A nanobody against a bacterial acyl carrier protein

The target was a bacterial acyl carrier protein, one of a family that ferries growing acyl chains between enzymes. The site was a largely helical surface combining hydrophobic and charged side chains.

Target sequence: MNHERVFMLNKIKSAIAKQLSLDVSEVHDDSLIIDDLGADSLDAVELLMELEDQFGVSIPDEDVSELKTVLDIDHYIELKRNENRGNL

Starting nanobody (VHH) sequence: DVQLVESGGGLVQPGGSLRLSCAASGFTFRILALGWFRQAPGKEREFIGAIDPITDRPYYEVSEKGRFTISRDNSKNTLYLQMNSLRPEDTAVYYCAALATDGAGDTDVYWGQGTLVTVSS

The two are predicted to dock like this:
Amino acid sequence: MNHERVFMLNKIKSAIAKQLSLDVSEVHDDSLIIDDLGADSLDAVELLMELEDQFGVSIPDEDVSELKTVLDIDHYIELKRNENRGNL
Amino acid sequence: DVQLVESGGGLVQPGGSLRLSCAASGFTFRILALGWFRQAPGKEREFIGAIDPITDRPYYEVSEKGRFTISRDNSKNTLYLQMNSLRPEDTAVYYCAALATDGAGDTDVYWGQGTLVTVSS
């Protein structure tokens, strides 16, 4: 198991729970941000902005439609972190 | 550059309680989380929980059922793990960990040396 990934996934779940006023136990890897967790469009934007700040990544508007589940967000942030390191 | 030193481990009877401490120093990087893992003999290291160093809000592995509480003393730069209702299955080496981003933009986990907790009659 990759310990960085465990820390990261759990931090993302905590951020989602906080933003949507949920208990973290309600947030699962396959939870749909909108349909399962009840986020509206503004909630989703605010969540993504918070994640950009926490992880130092940029999420262009055209990529937002691909970020449907908790795990989608986790994989995207990992990809963007790796791109940032590669672009140094 | 990140230094983590655990203490407070030892032998405790089933049903007992124990408080672990982690002294953290040398943080020149952006710290995303401070947390606890454990590794039982023959098992993979598993996440227990962590705290967001900006908000001081703890978060736990989703299967955690409330026997463990994570807290922090900012003035001492110390992370705590309070363990209650201990069972023999909790026997493990407990590790303090930091998730941090270095000056090159790499995010990694930094580990303490661990403190042994043994729960046995």

All structures and effects on binding were computed from models of the complex, and none was measured. Numbering is sequential along each chain, with no antibody scheme applied.

At the start, binder Ala33, Phe37, Phe47, Ala50, Ala97, Leu99 and Val109 surrounded target Phe7, while binder Asp52 and Asp106 formed salt bridges with target Lys11 and Arg85, respectively. Each variant was made from the running best, initially this design.

1. The Asp106Arg variant showed a large loss of predicted binding relative to the start. The CDR3 aspartate had paired with target Arg85, and with arginine there the complex could not be modelled reliably. Replacing a salt bridge with two facing positive charges was probably costly in this setting.

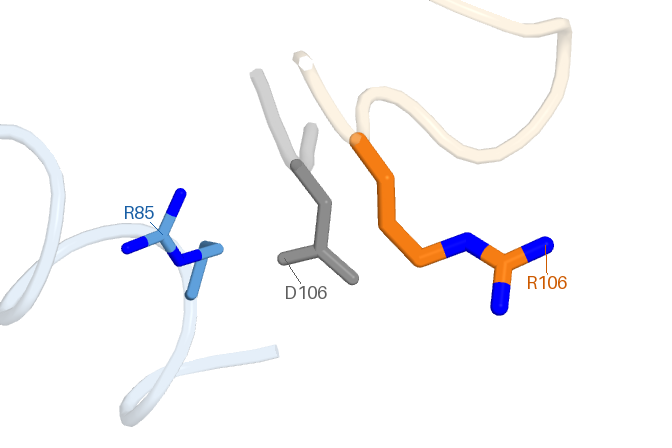
Asp106Arg is overlaid on the earlier pose, with the old side chain in gray, the new one in orange and target Arg85 in blue. These views use one predicted model apiece and draw its polar contacts as dashes; the text follows the consensus of the predictions, so the two can differ.

2. The predicted consequence of Asp108Pro was greatly weakened binding. This CDR3 aspartate had no consistent target partner, yet the variant found no convincing placement. Lost contacts did not explain that, although proline may have forced an unsuitable backbone shape on the loop.

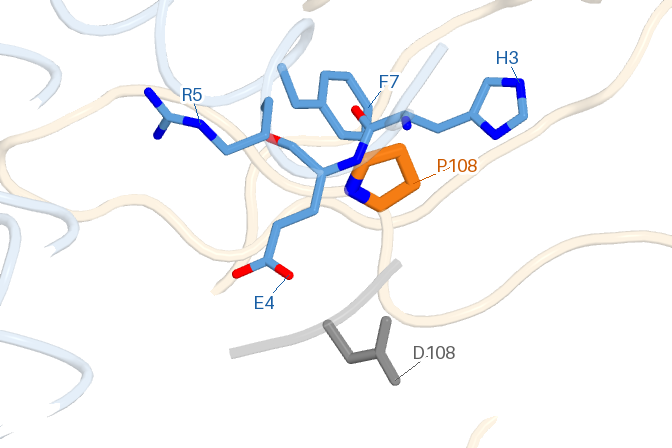
Asp108Pro is overlaid on the earlier pose near target His3, Glu4, Arg5 and Phe7.

3. With Gly35Ile, the binder's modelled hold became much looser. Gly35 in CDR1 had only grazed target Phe7, and isoleucine left the docking uncertain. There was probably no room for a branched side chain so near the ring.

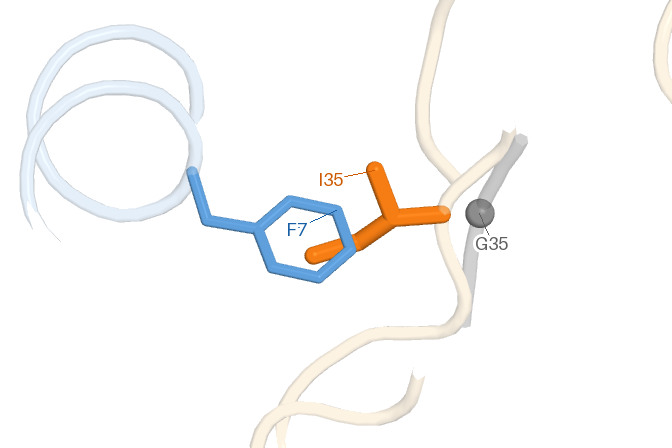
Gly35Ile is overlaid on the earlier pose beside target Phe7.

4. For Arg57Ile/Asp106Arg, predicted affinity improved, and the pair became the running best. Arg57 in CDR2 had lain against the similarly charged target Lys18, whereas Ile57 made no lasting contact. Binder Arg106 packed against target Arg85 in place of the salt bridge. The pose shifted, giving binder Arg30 a salt bridge to target Asp53 and bringing binder Leu32 and Tyr59 onto target Gln54 and Val24, while binder Val109 left target His3. Since Asp106Arg alone had fared badly, Arg57Ile made the difference between those two variants, plausibly by relieving repulsion and letting the binder resettle.

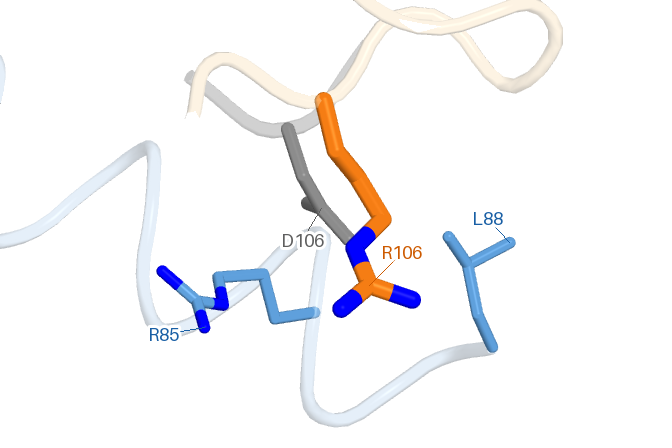
Asp106Arg is shown with target Arg85 and Leu88, the old binder superimposed on the new pose.

5. Ala97Met was unfavorable for predicted binding. Both side chains at this CDR3 position rested against target Phe7. Binder Phe37 gained contact with target Val6, but binder Thr101 lost its hydrogen bond to the backbone of target Gln54, suggesting that the extra bulk nudged the loop out of place.

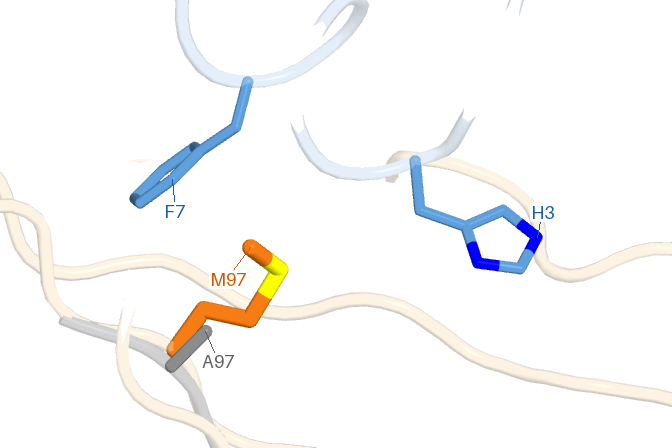
Ala97Met is shown with target His3 and Phe7.

6. Computed binding of the Asp108Thr variant fell far below that of the running best. In the shifted pose, binder Asp108 had formed salt bridges with target Arg81 and Arg85; with threonine, no dependable complex emerged. The missing charge need not have been the cause, since a beta-branched residue can also distort a loop.

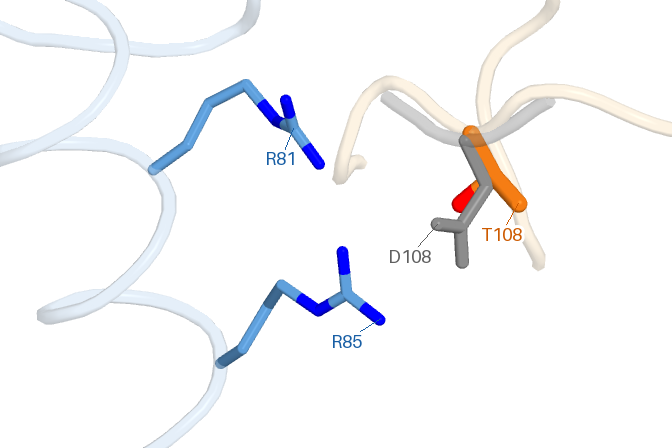
Asp108Thr is overlaid on the earlier pose near target Arg81 and Arg85.

7. The predicted consequence of Leu32Asp/Pro53Leu was weakened binding. Leu32 in CDR1 had packed against target Lys11, Gln54 and Phe55, with a backbone hydrogen bond to the lysine, whereas Asp32 kept only a glancing contact with that lysine. Position 53 in CDR2 had no regular partner before or after. Binder Ala50 gained contact with target Phe7, but binder Arg30, Thr101 and Arg106 lost their links to target Asp53, Gln54 and Arg85. Losing the leucine's packing was a plausible cause, though the mutations came together.

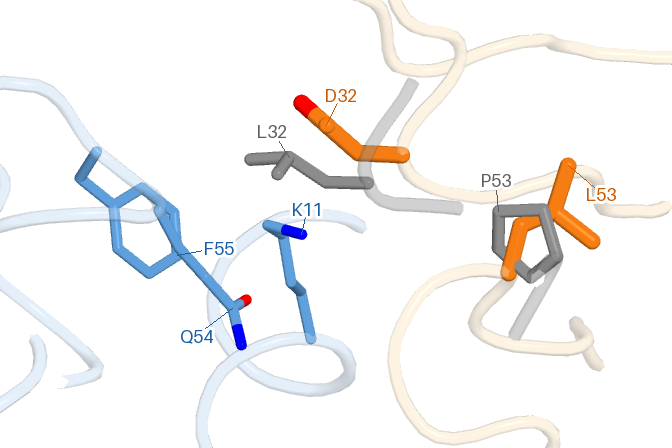
Leu32Asp/Pro53Leu is shown with target Lys11, Gln54 and Phe55.

8. Leu32Gln/Ala98Ser made the expected hold on the target far looser. Binder Leu32 had rested against target Lys11, Gln54 and Phe55, while Ala98 in CDR3 had skimmed target Phe7. The variant had no well-defined binding mode. Added polarity may have spoiled the packing, but neither mutation was isolated.

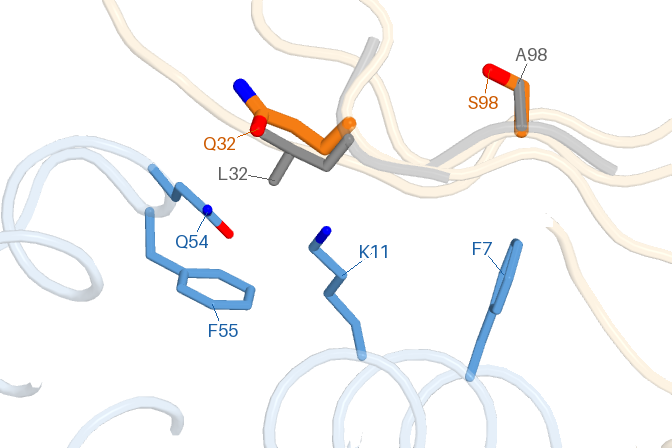
Leu32Gln/Ala98Ser is overlaid on the earlier pose near target Phe7, Lys11, Gln54 and Phe55.

9. For Gly35Leu, predicted affinity worsened sharply. The glycine had still been just within reach of target Phe7, and the leucine variant could not be placed with confidence. Two differently shaped hydrophobic residues had now fared alike, pointing to a lack of space.

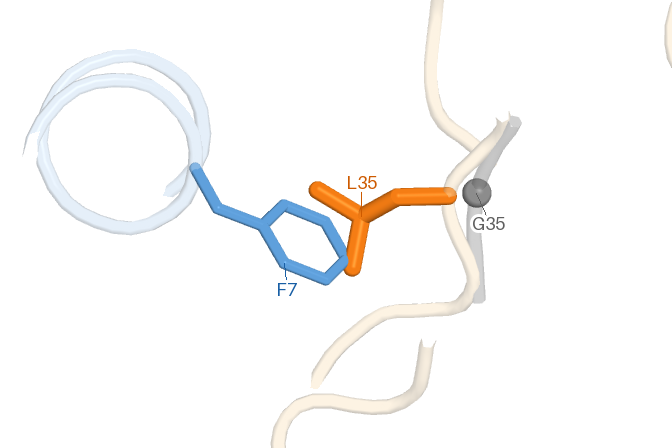
Gly35Leu is overlaid on the earlier pose beside target Phe7.

10. Asp52Ser was strongly unfavorable for predicted binding. Without the CDR2 carboxylate that had paired with target Lys11, no reliable complex was found, suggesting that this salt bridge helped anchor the binder. A short, neutral hydroxyl presumably could not stand in for the charge.

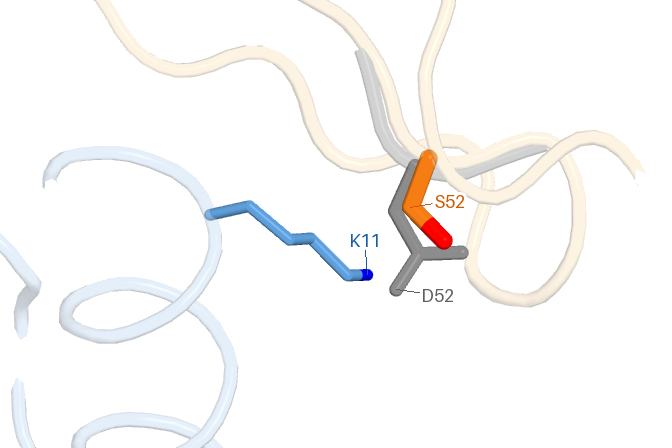
Asp52Ser is overlaid on the earlier pose beside target Lys11.

11. The Gly105Gln/Val109His variant showed a large loss in computed binding. In CDR3, Gly105 had brushed target Phe55 and Gly56, and Val109 had packed against target Glu4 and Phe7. The variant's docking was uncertain, and either larger, more polar residue could have disturbed the fit.

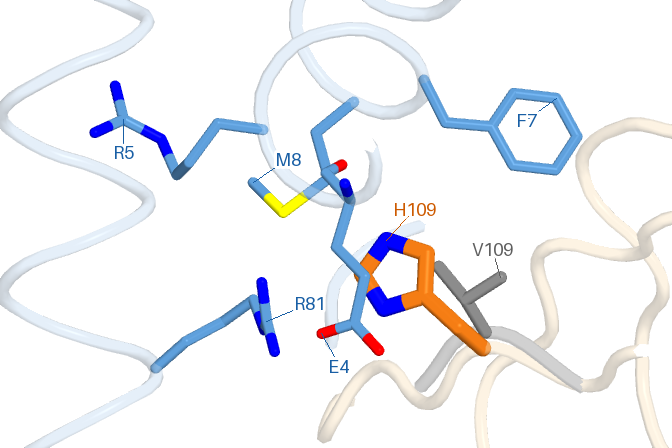
Val109His is overlaid on the earlier pose near target Glu4, Phe7 and Met8.

12. Leu32Ile/Leu99Arg greatly weakened predicted binding. Leu99 in CDR3 had lain against target Phe7, Met8 and Lys11, and binder Leu32 against target Lys11, Gln54 and Phe55. No credible pose remained. Arginine would seem ill suited to a hydrophobic patch beside a lysine, but the isoleucine may also have contributed.

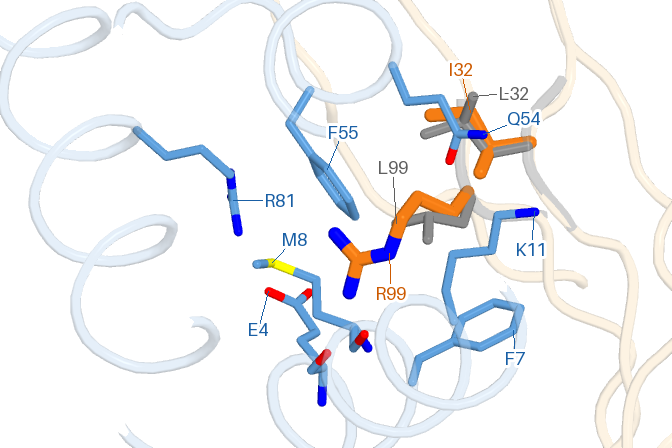
Leu32Ile/Leu99Arg is overlaid on the earlier pose near target Phe7, Met8, Lys11 and Gln54.

13. With Asp108Phe, the modelled hold was about the same, and the running best stood. Binder Phe108 only grazed target Glu4, giving up the salt bridges to target Arg81 and Arg85. Binder Gly105 gained a backbone hydrogen bond with target Phe55, and binder Thr107 exchanged one hydrogen bond to target Arg81 for another, while binder Phe37 and Thr101 lost contact with target His3 and Gln54. The salt bridges thus seemed replaceable.

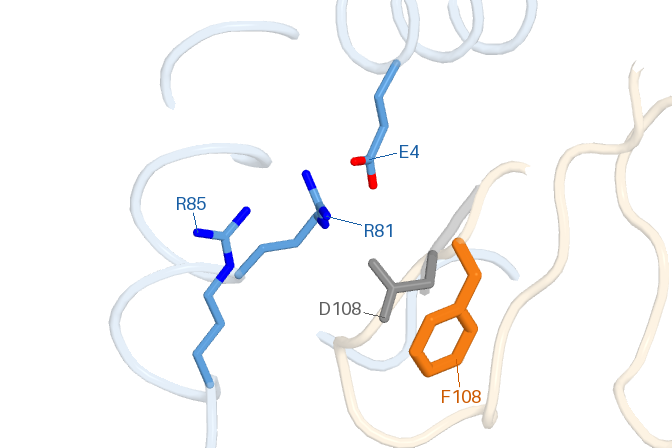
Asp108Phe is shown with target Glu4, Arg81 and Arg85.

14. Predicted affinity improved with Pro53Val, which was carried forward. Neither residue made steady target contact, but neighboring binder Asp52 now packed against target Lys11 and Ser14 and hydrogen-bonded to the serine. Binder Leu32 lost its backbone bond to target Lys11, and binder Tyr59 left target Val24. Valine in place of the rigid proline probably let CDR2 seat itself better.

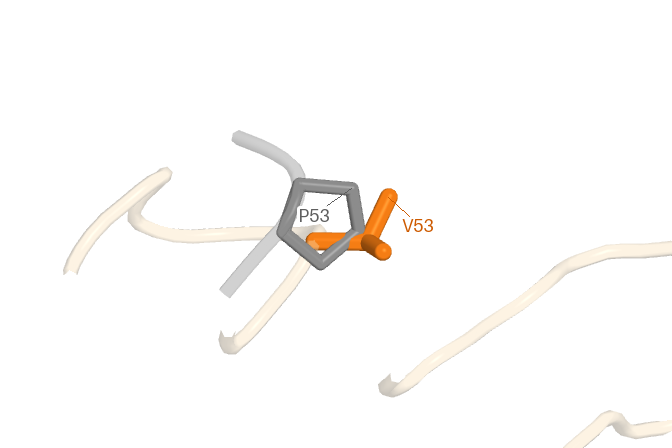
Pro53Val is shown with no target residue near enough to draw.

15. Pro58Ala/Leu99Ile was favorable for predicted binding and became the running best. Position 58 in CDR2 stayed out of regular contact, and binder Ile99 covered target Phe7, Met8 and Lys11 as leucine had. Binder Ala33 and Val109 gained packing against target Lys11 and Met8, while binder Thr107 lost its packing against target Arg81. The core may have fitted more snugly, though neither mutation could be credited alone.

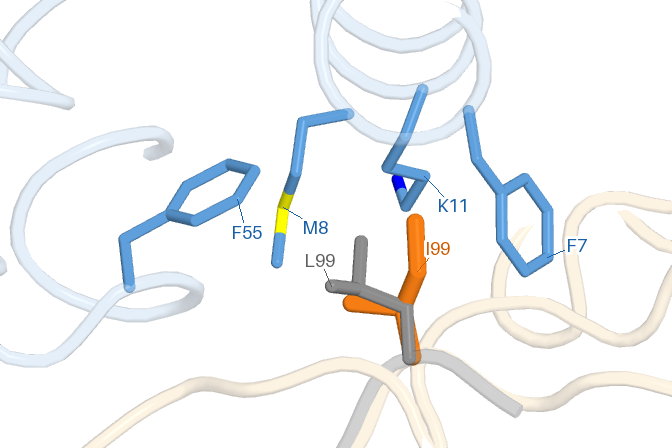
Leu99Ile is shown with target Phe7, Met8, Lys11 and Phe55.

16. Computed binding of the Leu32Asp variant fell far below that of the running best. Leucine had packed against target Gln54, whereas aspartate scarcely reached it or target Lys11. Binder Arg30 lost its salt bridge to target Asp53, and binder Asp52 its packing against target Lys11 and Ser14. A short, charged residue apparently offered too little packing surface.

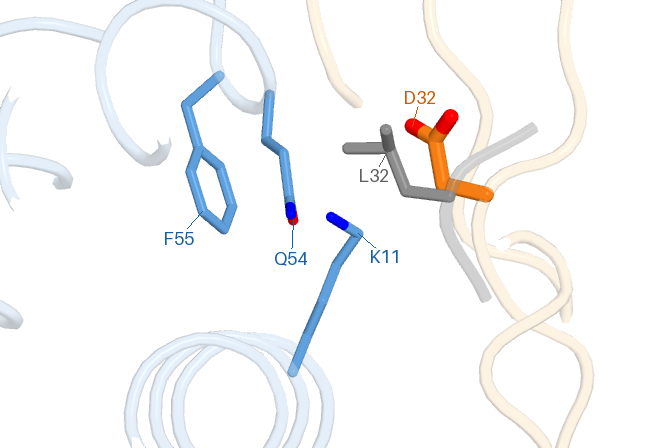
Leu32Asp is shown with target Lys11, Gln54 and Phe55.

17. The expected consequence of Ala33Phe/Ala97Phe was much weaker binding. Both binder alanines had touched target Phe7, with Ala33 also meeting target Lys11, and the variant could not be docked reliably. One or both new rings probably occupied space that the target's ring needed.

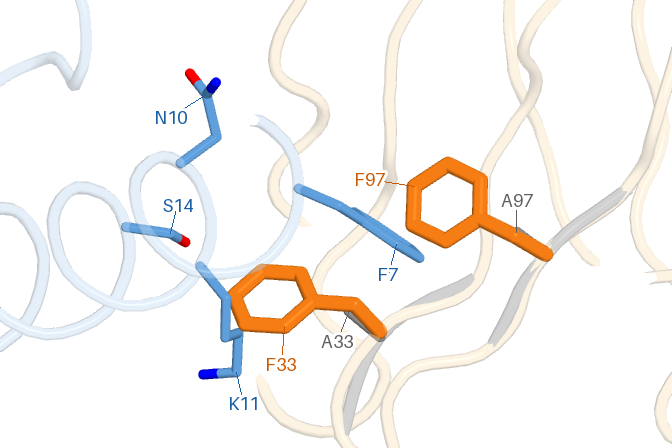
Ala33Phe/Ala97Phe is overlaid on the earlier pose near target Phe7, Asn10, Lys11 and Ser14.

18. Leu32Trp tightened the predicted hold and was kept. Where leucine had packed only against target Gln54, tryptophan also covered target Asp53 and hydrogen-bonded to the Gln54 backbone. Binder Ile54 moved from target Gln54 to Lys18, binder Thr107 gained packing against target Gln54, and binder Asp52 lost its packing against target Lys11 and Ser14. The indole's broad face and hydrogen-bond donor probably suited this helix end.

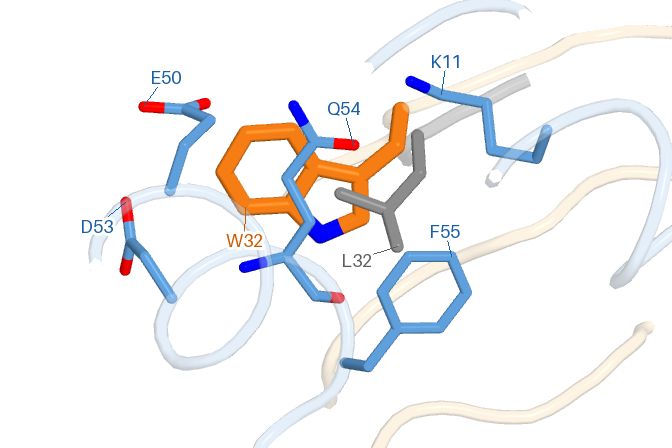
Leu32Trp is shown with target Lys11, Glu50, Asp53, Gln54 and Phe55.

The best design overall carried Leu32Trp/Pro53Val/Arg57Ile/Pro58Ala/Leu99Ile/Asp106Arg. Its interface was modelled with confidence, and its predicted binding was far better than the start's.

Final sequence: DVQLVESGGGLVQPGGSLRLSCAASGFTFRIWALGWFRQAPGKEREFIGAIDVITDIAYYEVSEKGRFTISRDNSKNTLYLQMNSLRPEDTAVYYCAAIATDGAGRTDVYWGQGTLVTVSS

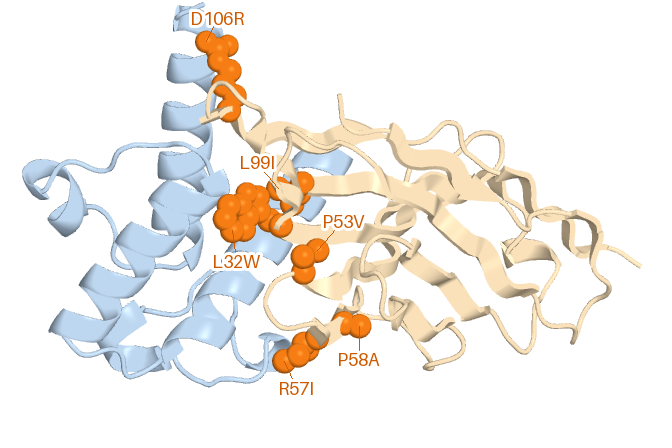
The final complex is shown with the target in pale blue, the binder in pale orange and the side chains that differ from the start as orange spheres.

The predictions favored a hydrophobic pocket for target Phe7, lined by binder Phe37, Phe47, Ile99 and Val109 and kept open by small residues at 33, 35 and 97. Around it they favored binder Asp52 opposite target Lys11, tryptophan at 32 against target Asp53 and Gln54, and valine over proline at binder position 53. Binder Arg106 was favored only in the company of neutral Ile57. The predictions disfavored bulk in the pocket, aspartate at 32, proline or threonine at 108 (where aspartate and phenylalanine both served) and, less certainly, charged or polar residues at 99 and 109.